# Side-chain swaps in a minibinder against Vibrio SsrA-binding protein

Target, SsrA-binding protein from Vibrio: MKAIAKNRKASFEYHLKDRLEAGVCLEGWEVKALREGKINVTESYVFEKGGEMFVSNLRIEPLSMASTHVKADPLRIKKLLLNRKEIAKIVGDINKQGMTCVLTSVYWKNGKVKVEFALAKGKNNFDKRESLKKKSQDMEQKRNLKVR

Starting binder, 75 residues: MSERELEELNALLRGLAKLPPPRSLRALHAATYALFYVAGFLPPPPAEARARRSRDERRGERQARRFVREVRRRQ

Structure prediction before any mutation:
Amino acid sequence: MKAIAKNRKASFEYHLKDRLEAGVCLEGWEVKALREGKINVTESYVFEKGGEMFVSNLRIEPLSMASTHVKADPLRIKKLLLNRKEIAKIVGDINKQGMTCVLTSVYWKNGKVKVEFALAKGKNNFDKRESLKKKSQDMEQKRNLKVR
Amino acid sequence: MSERELEELNALLRGLAKLPPPRSLRALHAATYALFYVAGFLPPPPAEARARRSRDERRGERQARRFVREVRRRQ
């Protein structure tokens, strides 16, 4: 398993709960671009419609203009590949608990591109302040461990 | 989702991407959802999600509503 990109902002703004792995339907030019790391995941949004899962704003930049005959949309909505049981659980959590899906990483696995996303709830201002305080405390403790 | 629906959503997303980006990831997600909802592709957000909306998320939703009105006015 080889990492391509991670969305590190996800855990700052969201309480991440259940994580799931999905395949993603990519065009040939997108696969080539990913081998060169031409991807930005930070603004991506995972959603469900009609019993299928998709990701929007998973930006993949085409390699040089050598592929001018291909209509390459860096922001096209891409279909995610999950089994029906997984999708049913996600739909239930969205509808019953008001959760959203947040993409956390993209990686190579067995020669295929996979995405990881999480069912998540947004943090409120209090939760974000507590997370920042804990991060600061943890950093201070690490600095002082050798003194004690 | 049909090919036509995907093409319509892709066009809306490309248009929204030309606007100044929201300040936070949550605001961006709220704007994206609102875009899809106002355009008629997704249902209204669940009550629990609405109850947890932040100030930034409300701002993102307003931006998306304005954008969709502008696009539909021009047709």
């Amino acid at each position: 398993m080889k990492a391509i990109a991670k969305n590190r902002k996800a855990s700052f703004e969201y309480h991440l709960k259940d994580r799931l792995e999905a395949g993603v339907c990519l065009e040939g030019w997108e696969v080539k671009a990913l081998r060169e790391g031409k991807i930005n995941v930070t603004e991506s949004y995972v959603f469900e419609k009609g019993g299928e899962m998709f990701v929007s704003n998973l930006r993949i930049e085409p390699l040089s203009m050598a592929s001018t005959h291909v209509k390459a949309d860096p922001l096209r909505i891409k279909k995610l590949l999950l089994n029906r049981k997984e999708i049913a659980k996600i739909v239930g959590d969205i509808n019953k608990q008001g959760m959203t899906c947040v993409l956390t990483s993209v990686y190579w696995k067995n020669g295929k591109v996979k995405v990881e996303f999480a069912l998540a709830k947004g943090k409120n201002n209090f939760d974000k302040r507590e997370s920042l305080k804990k991060k600061s405390q943890d950093m201070e403790q690490k600095r002082n461990l050798k003194v004690r | 989702m049909s090919e036509r629906e995907l093409e319509e959503l892709n066009a809306l997303l490309r248009g929204l991407a030309k606007l100044p980006p929201p300040r936070s990831l949550r605001a961006l997600h709220a704007a994206t959802y609102a875009l899809f909802y106002v355009a008629g592709f997704l249902p209204p957000p669940p009550a629990e999600a609405r109850a947890r909306r932040s100030r930034d998320e409300r701002r993102g939703e307003r931006q998306a509503r304005r954008f969709v009105r502008e696009v539909r006015r021009r047709q």

The binder's first helix lies along the target's Asp73 to Ile77 loop. Its second helix runs from target Glu13 and Tyr14 across Tyr45 and Phe47, and the following loop reaches target Lys49. The structures and binding effects below may be plausible, but all are computed and none is measured.

Each round is compared with the baseline, the best design so far. Swaps always refer to the binder.

## The central helix and its flanks

Round 1 combines A17M, R26H and P46D, and the calculation strongly disfavors it. No reliable complex emerges. Binder Ala17 and Pro46 only graze the target, whereas Arg26 rests against target Glu13, Tyr14 and Gly122 and hydrogen-bonds to the Lys123 backbone. Losing that long side chain is a plausible cause, though the swaps are not separated.

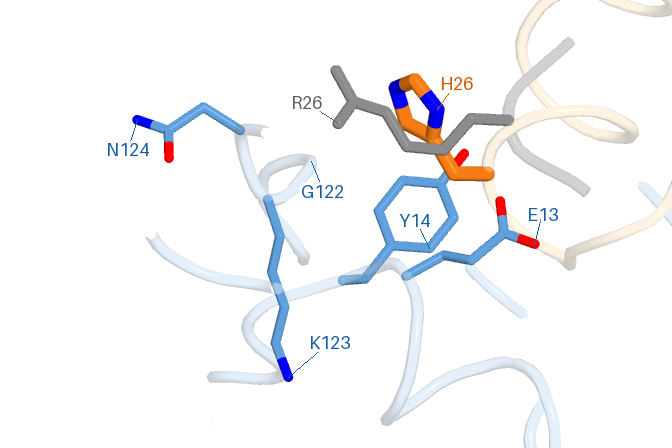
R26H overlaid on the earlier pose near target Glu13, Tyr14, Gly122 and Lys123, with the old side chain gray, the new one orange and target residues blue. The close-ups each come from a single predicted structure, whose polar contacts are dashed; the description keeps to bonds found in a majority of the models.

Round 2 makes E48H in the third helix and ranks about level with the baseline. The glutamate skims target Lys96, Gln97 and Gly98, while the histidine holds no lasting contact. Binder Tyr33 also loses touch with target Tyr45, at no evident cost.

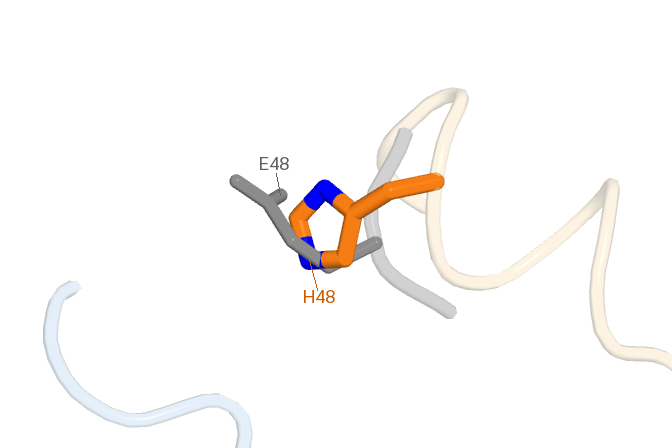
E48H, with the old binder overlaid on the new pose and no target residue near enough to draw.

With F36L in round 3, the prediction is essentially unchanged. Leucine keeps this second-helix position against target Phe47 and adds Tyr45, while binder Met1 leaves Phe47 and Tyr33 leaves Tyr45. An aliphatic side chain apparently serves as well as an aromatic one.

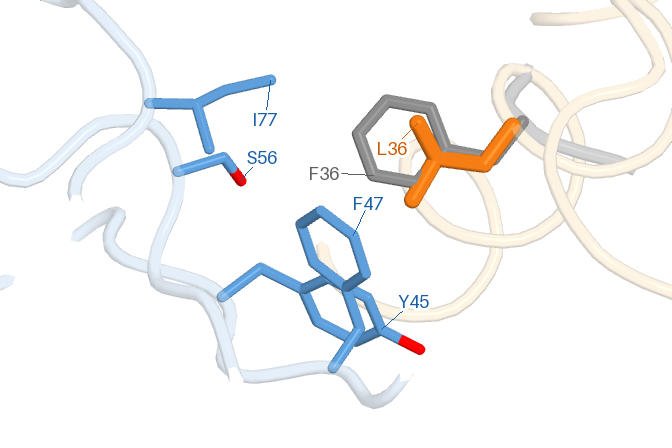
F36L beside target Tyr45, Phe47, Ser56 and Ile77.

S24R, in round 4, ranks far worse and yields no dependable binding mode. The serine sits just before the second helix, in marginal contact with target Glu13. Arginine might seem to suit that acidic neighbor, but it may be too bulky, or the serine may be needed to cap the helix.

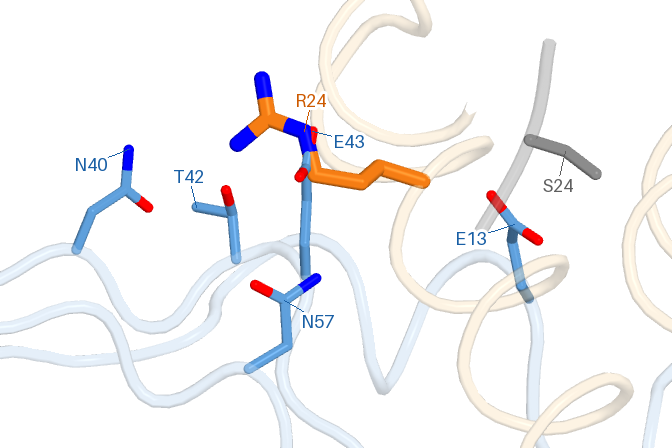
S24R overlaid on the earlier pose near target Glu13, Thr42 and Glu43.

Round 5 introduces R14E in the first helix, giving a much poorer predicted binder. The arginine forms a salt bridge with target Asp73, and the variant cannot be placed with confidence. Repulsion between the two carboxylates is a likely reason.

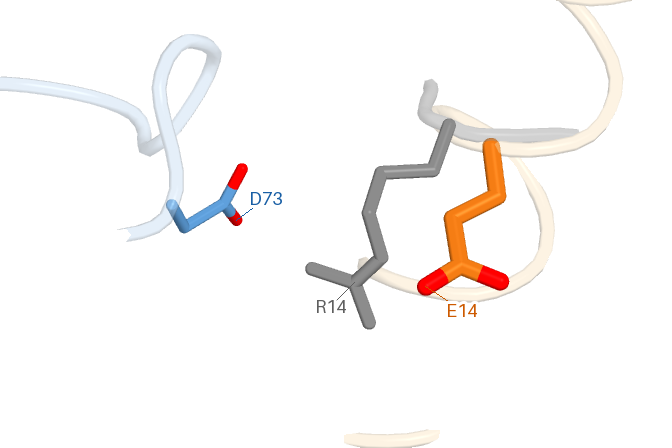
R14E overlaid on the earlier pose beside target Asp73.

In round 6, S24F, L25I and H29Y together come out far behind in the prediction, with no trustworthy pose. Binder Leu25 normally lies against target Lys9 and Tyr14. Binder His29 nestles among target Tyr14, Tyr45 and Val102, hydrogen-bonding to Tyr14 and the Ser44 backbone. Tyrosine may not fit there, but the bulky replacement for Ser24 could equally be responsible.

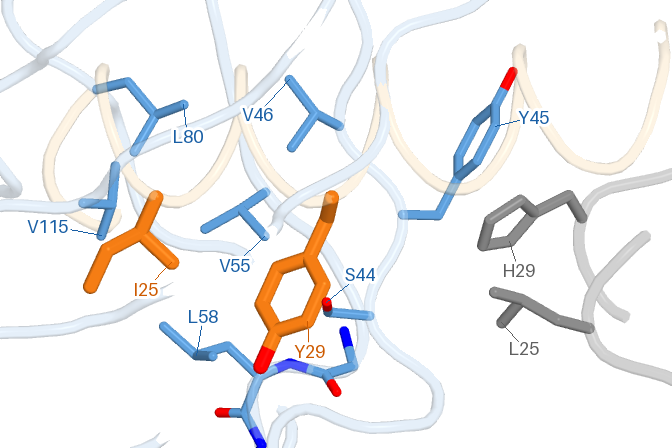
H29Y and L25I overlaid on the earlier pose near target Ser44, Tyr45 and Asn57.

## The interface rim

Round 7 tests E48K, which leaves the ranking about where it was. Lysine makes fuller contact with target Gln97 than glutamate does. Binder Pro46 settles against target Ile94 and Asn95, and binder Arg52 bonds to the Gln97 backbone, yet these additions bring no clear benefit.

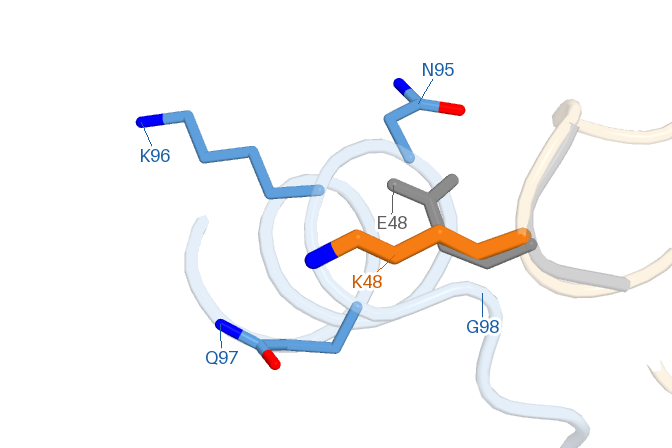
E48K beside target Asn95, Lys96, Gln97 and Gly98.

The L28V swap of round 8 is favored by the calculation and enters the baseline. Both side chains touch target Glu43 from the second helix, and the only new feature is binder Arg52 approaching the like-charged target Lys121. The contacts do not explain the gain.

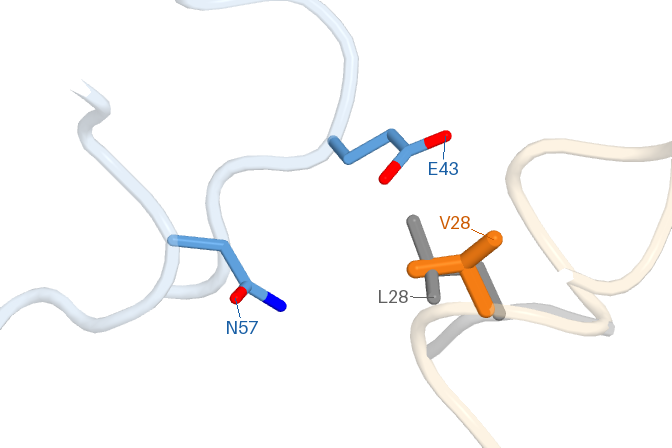
L28V beside target Glu43 and Asn57.

Round 9 brings L13I, R14T and L25I, with no appreciable net effect on the prediction. Binder residue 13 trades target Ile77 for Leu75, and Ile25 adds target Glu13 and Thr42 to its side-chain neighbors. Thr14 gives up the salt bridge, but binder Asn10 now hydrogen-bonds to target Asp73, perhaps compensating. The tolerance of Ile25 here points toward the other swaps in round 6.

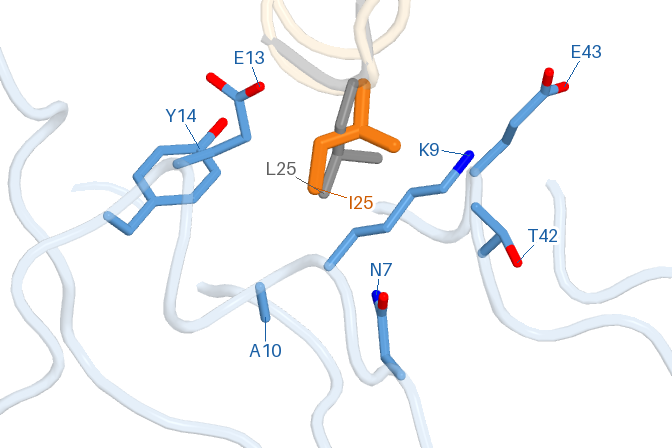
L25I among target Lys9, Glu13, Tyr14 and Thr42.

For E48A, in round 10, the modelled interface improves, and the alanine is carried forward. It only brushes target Gln97 and Gly98, but binder Pro46 meets target Ile94 and Asn95, and binder Ala49 meets Gly98. A small, helix-friendly residue may let this segment settle closer. Lysine also brought Pro46 in without a gain, so that contact alone is an unlikely explanation.

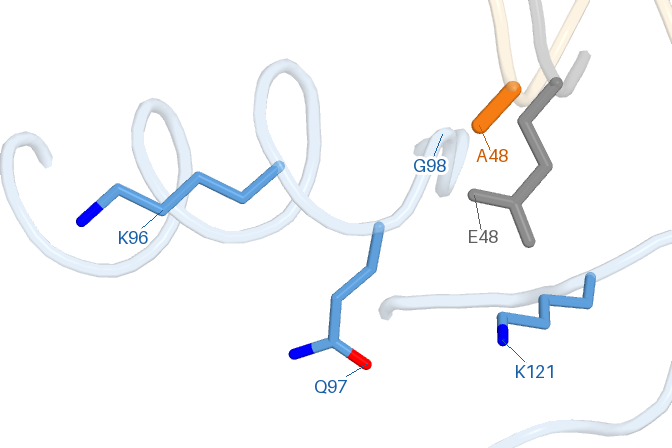
E48A near target Lys96, Gln97, Gly98 and Lys121.

## Along the first two helices

Round 11 makes V38H, which ranks better and joins the baseline. Neither valine nor histidine at this second-helix position keeps a contact with the target. The effect may arise within the binder, since the interface offers no explanation.

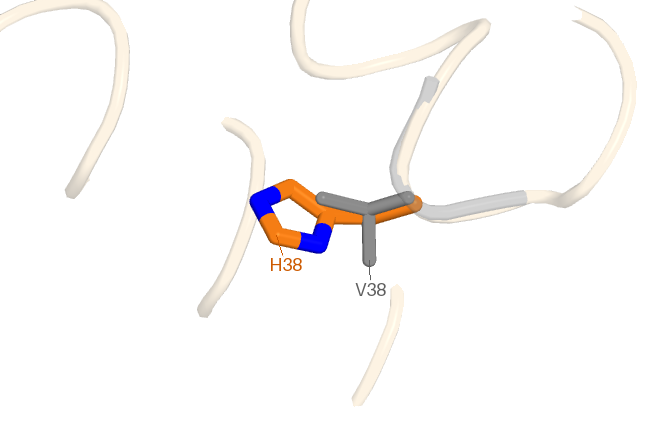
V38H, with no target residue near enough to draw.

In round 12, F36H comes out behind in the prediction. Phenylalanine in this baseline touches target Phe47, Ser56 and Ile77. Histidine retains Phe47 and hydrogen-bonds to Ser56, but loses Ile77. Given that leucine is tolerated, the patch seems to prefer a nonpolar partner to an extra hydrogen bond.

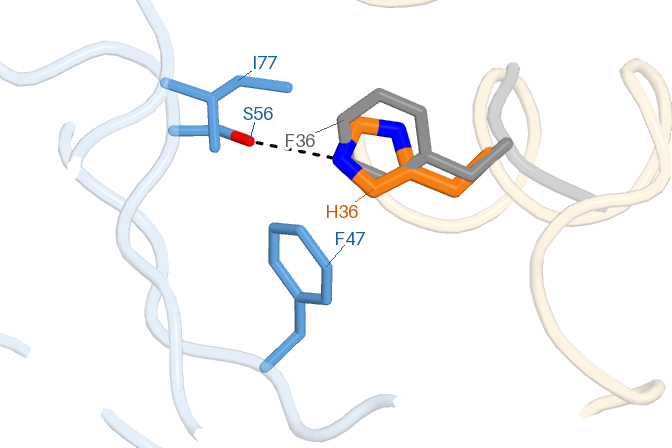
F36H beside target Phe47, Ser56 and Ile77.

R14N, in round 13, is neither favored nor disfavored. A hydrogen bond to target Asp73 replaces the salt bridge. Binder Asn10 adds bonds to Asp73 and the Leu75 backbone and touches target Ile77, which binder Leu13 releases. Neutral hydrogen bonding can apparently stand in for the charge pair.

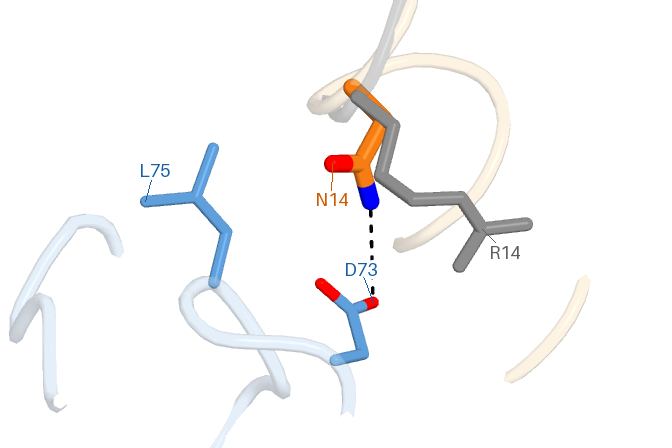
R14N beside target Asp73 and Leu75.

Round 14 puts R14Y at the same position and is heavily disfavored. The arginine's pairing with target Asp73 goes, and no credible complex is found. Because asparagine and threonine appear in tolerated designs, the rigid, bulky ring is a likelier cause than the missing charge.

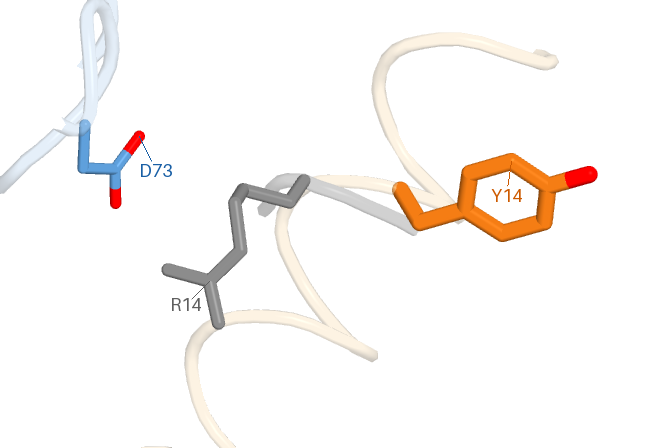
R14Y overlaid on the earlier pose beside target Asp73.

## The ends of the interface

The R26F, A49Y and S54E swaps of round 15 make a far poorer predicted binder, with no reliable placement. They remove the arginine that spans target Glu13 to Lys123 and put a large ring where binder Ala49 meets target Gly98. Binder Ser54 has no stable contact to lose. As in round 1, replacing Arg26 is suspect but unproven.

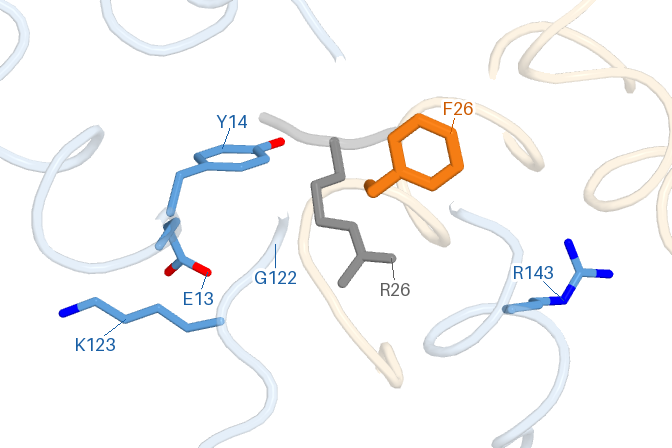
R26F near target Glu13, Tyr14, Gly122 and Lys123.

Round 16 combines L9M, F41L and R52L and comes out ahead in the prediction, so all three are kept. Binder Met9 extends beyond target Ile77 to Phe47 and Lys49, while Leu41 preserves the backbone hydrogen bond to Lys49. Binder Leu52 rests against target Gly98, giving up arginine's backbone bonds to Gln97 and Gly98 but also its like-charge approach to Lys121. Binder Glu5 gains a salt bridge with target Lys49. Broader nonpolar contact and less repulsion may both help, though no single swap can be credited.

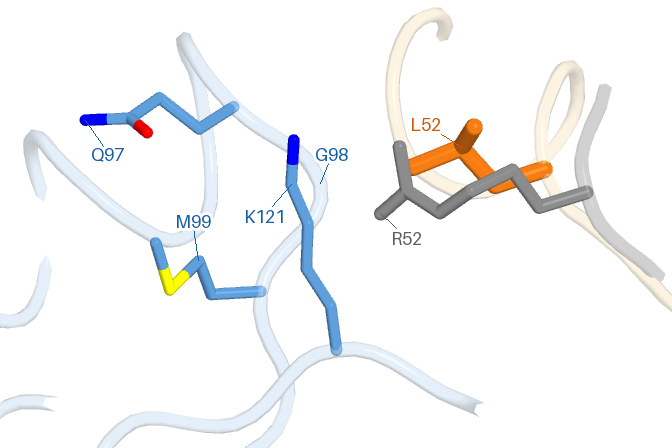
R52L beside target Gln97, Gly98, Met99 and Lys121.

With M9I in round 17, the modelled interface deteriorates sharply. Isoleucine reaches only target Ile77, losing Phe47 and Lys49, and binder Thr32 loses a hydrogen bond to target Asn57. Methionine's reach probably matters. The original leucine also touched only Ile77, however, so isoleucine's branching next to the helix backbone may add to the penalty.

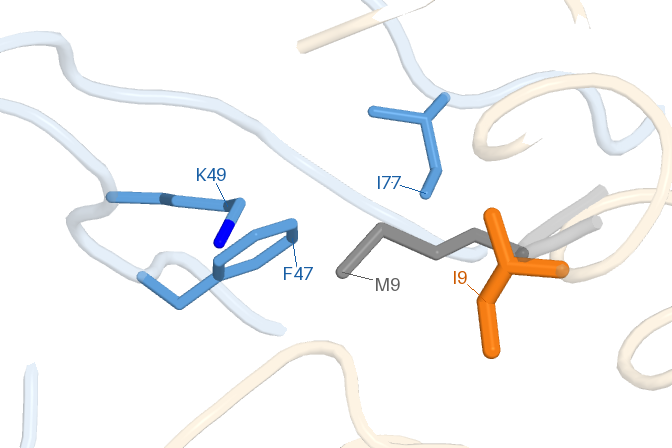
M9I beside target Phe47, Lys49 and Ile77.

Round 18, A48K, ranks about the same as the baseline. Alanine touches target Gln97, whereas lysine spreads across Lys96, Gln97 and Gly98 as binder Leu52 leaves Gly98. A longer side chain here seems mostly to redistribute contact.

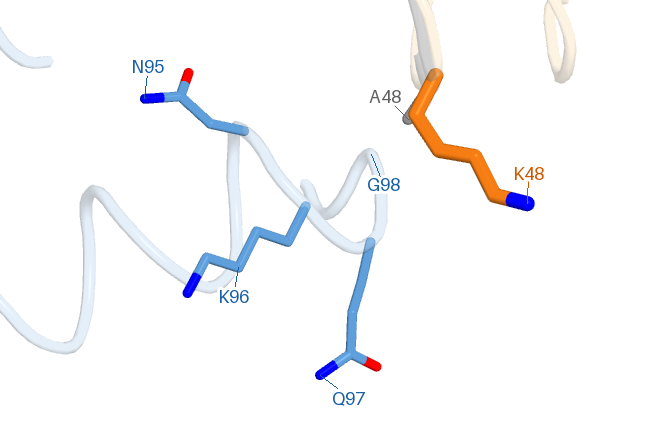
A48K beside target Asn95, Lys96, Gln97 and Gly98.

In round 19, L42R ranks worse. The leucine, in the loop after the second helix, lies against target Phe47 and Lys49. Arginine keeps Phe47 and hydrogen-bonds to target Tyr45 and the Glu48 backbone, but loses Lys49. The polar bonds apparently do not repay the lost nonpolar contact, and a positive charge near that lysine may be unfavorable.

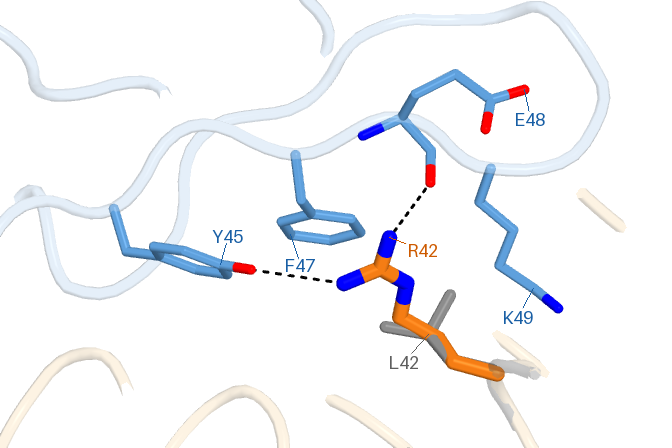
L42R beside target Tyr45, Phe47, Glu48 and Lys49.

## What the target favors

The best design is the round 16 baseline, carrying L9M, L28V, V38H, F41L, E48A and R52L. It ranks far better than the start, and its interface is predicted with confidence.

Final binder: MSERELEEMNALLRGLAKLPPPRSLRAVHAATYALFYHAGLLPPPPAAARALRSRDERRGERQARRFVREVRRRQ

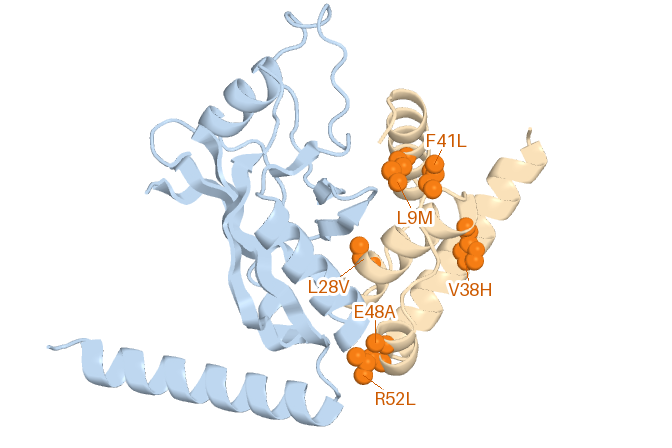
The final complex, with the target pale blue, the binder pale orange and side chains that differ from the start as orange spheres.

The predictions favor nonpolar cover over target Phe47, Ile77 and the stem of Lys49. Methionine suits binder position 9, phenylalanine or leucine suits 36, and leucine suits 42. Isoleucine at 9, histidine at 36 and arginine at 42 are disfavored, even though the last two add hydrogen bonds.

Facing target Asp73, binder position 14 does well in the calculation with arginine or a small neutral polar residue, and poorly with glutamate or tyrosine. Around target Glu13, Tyr14 and Tyr45, the predictions support keeping binder Ser24, Arg26 and His29, although the latter two are only changed alongside other swaps. Large side chains at 24 are best avoided.

At the rim, the calculation favors valine at binder position 28 and alanine over glutamate at 48, where lysine is also tolerated. Leucine at 52, near target Gly98 and Lys121, is supported only as part of a combination. Histidine at 38 is favored too, although it makes no steady contact with the target.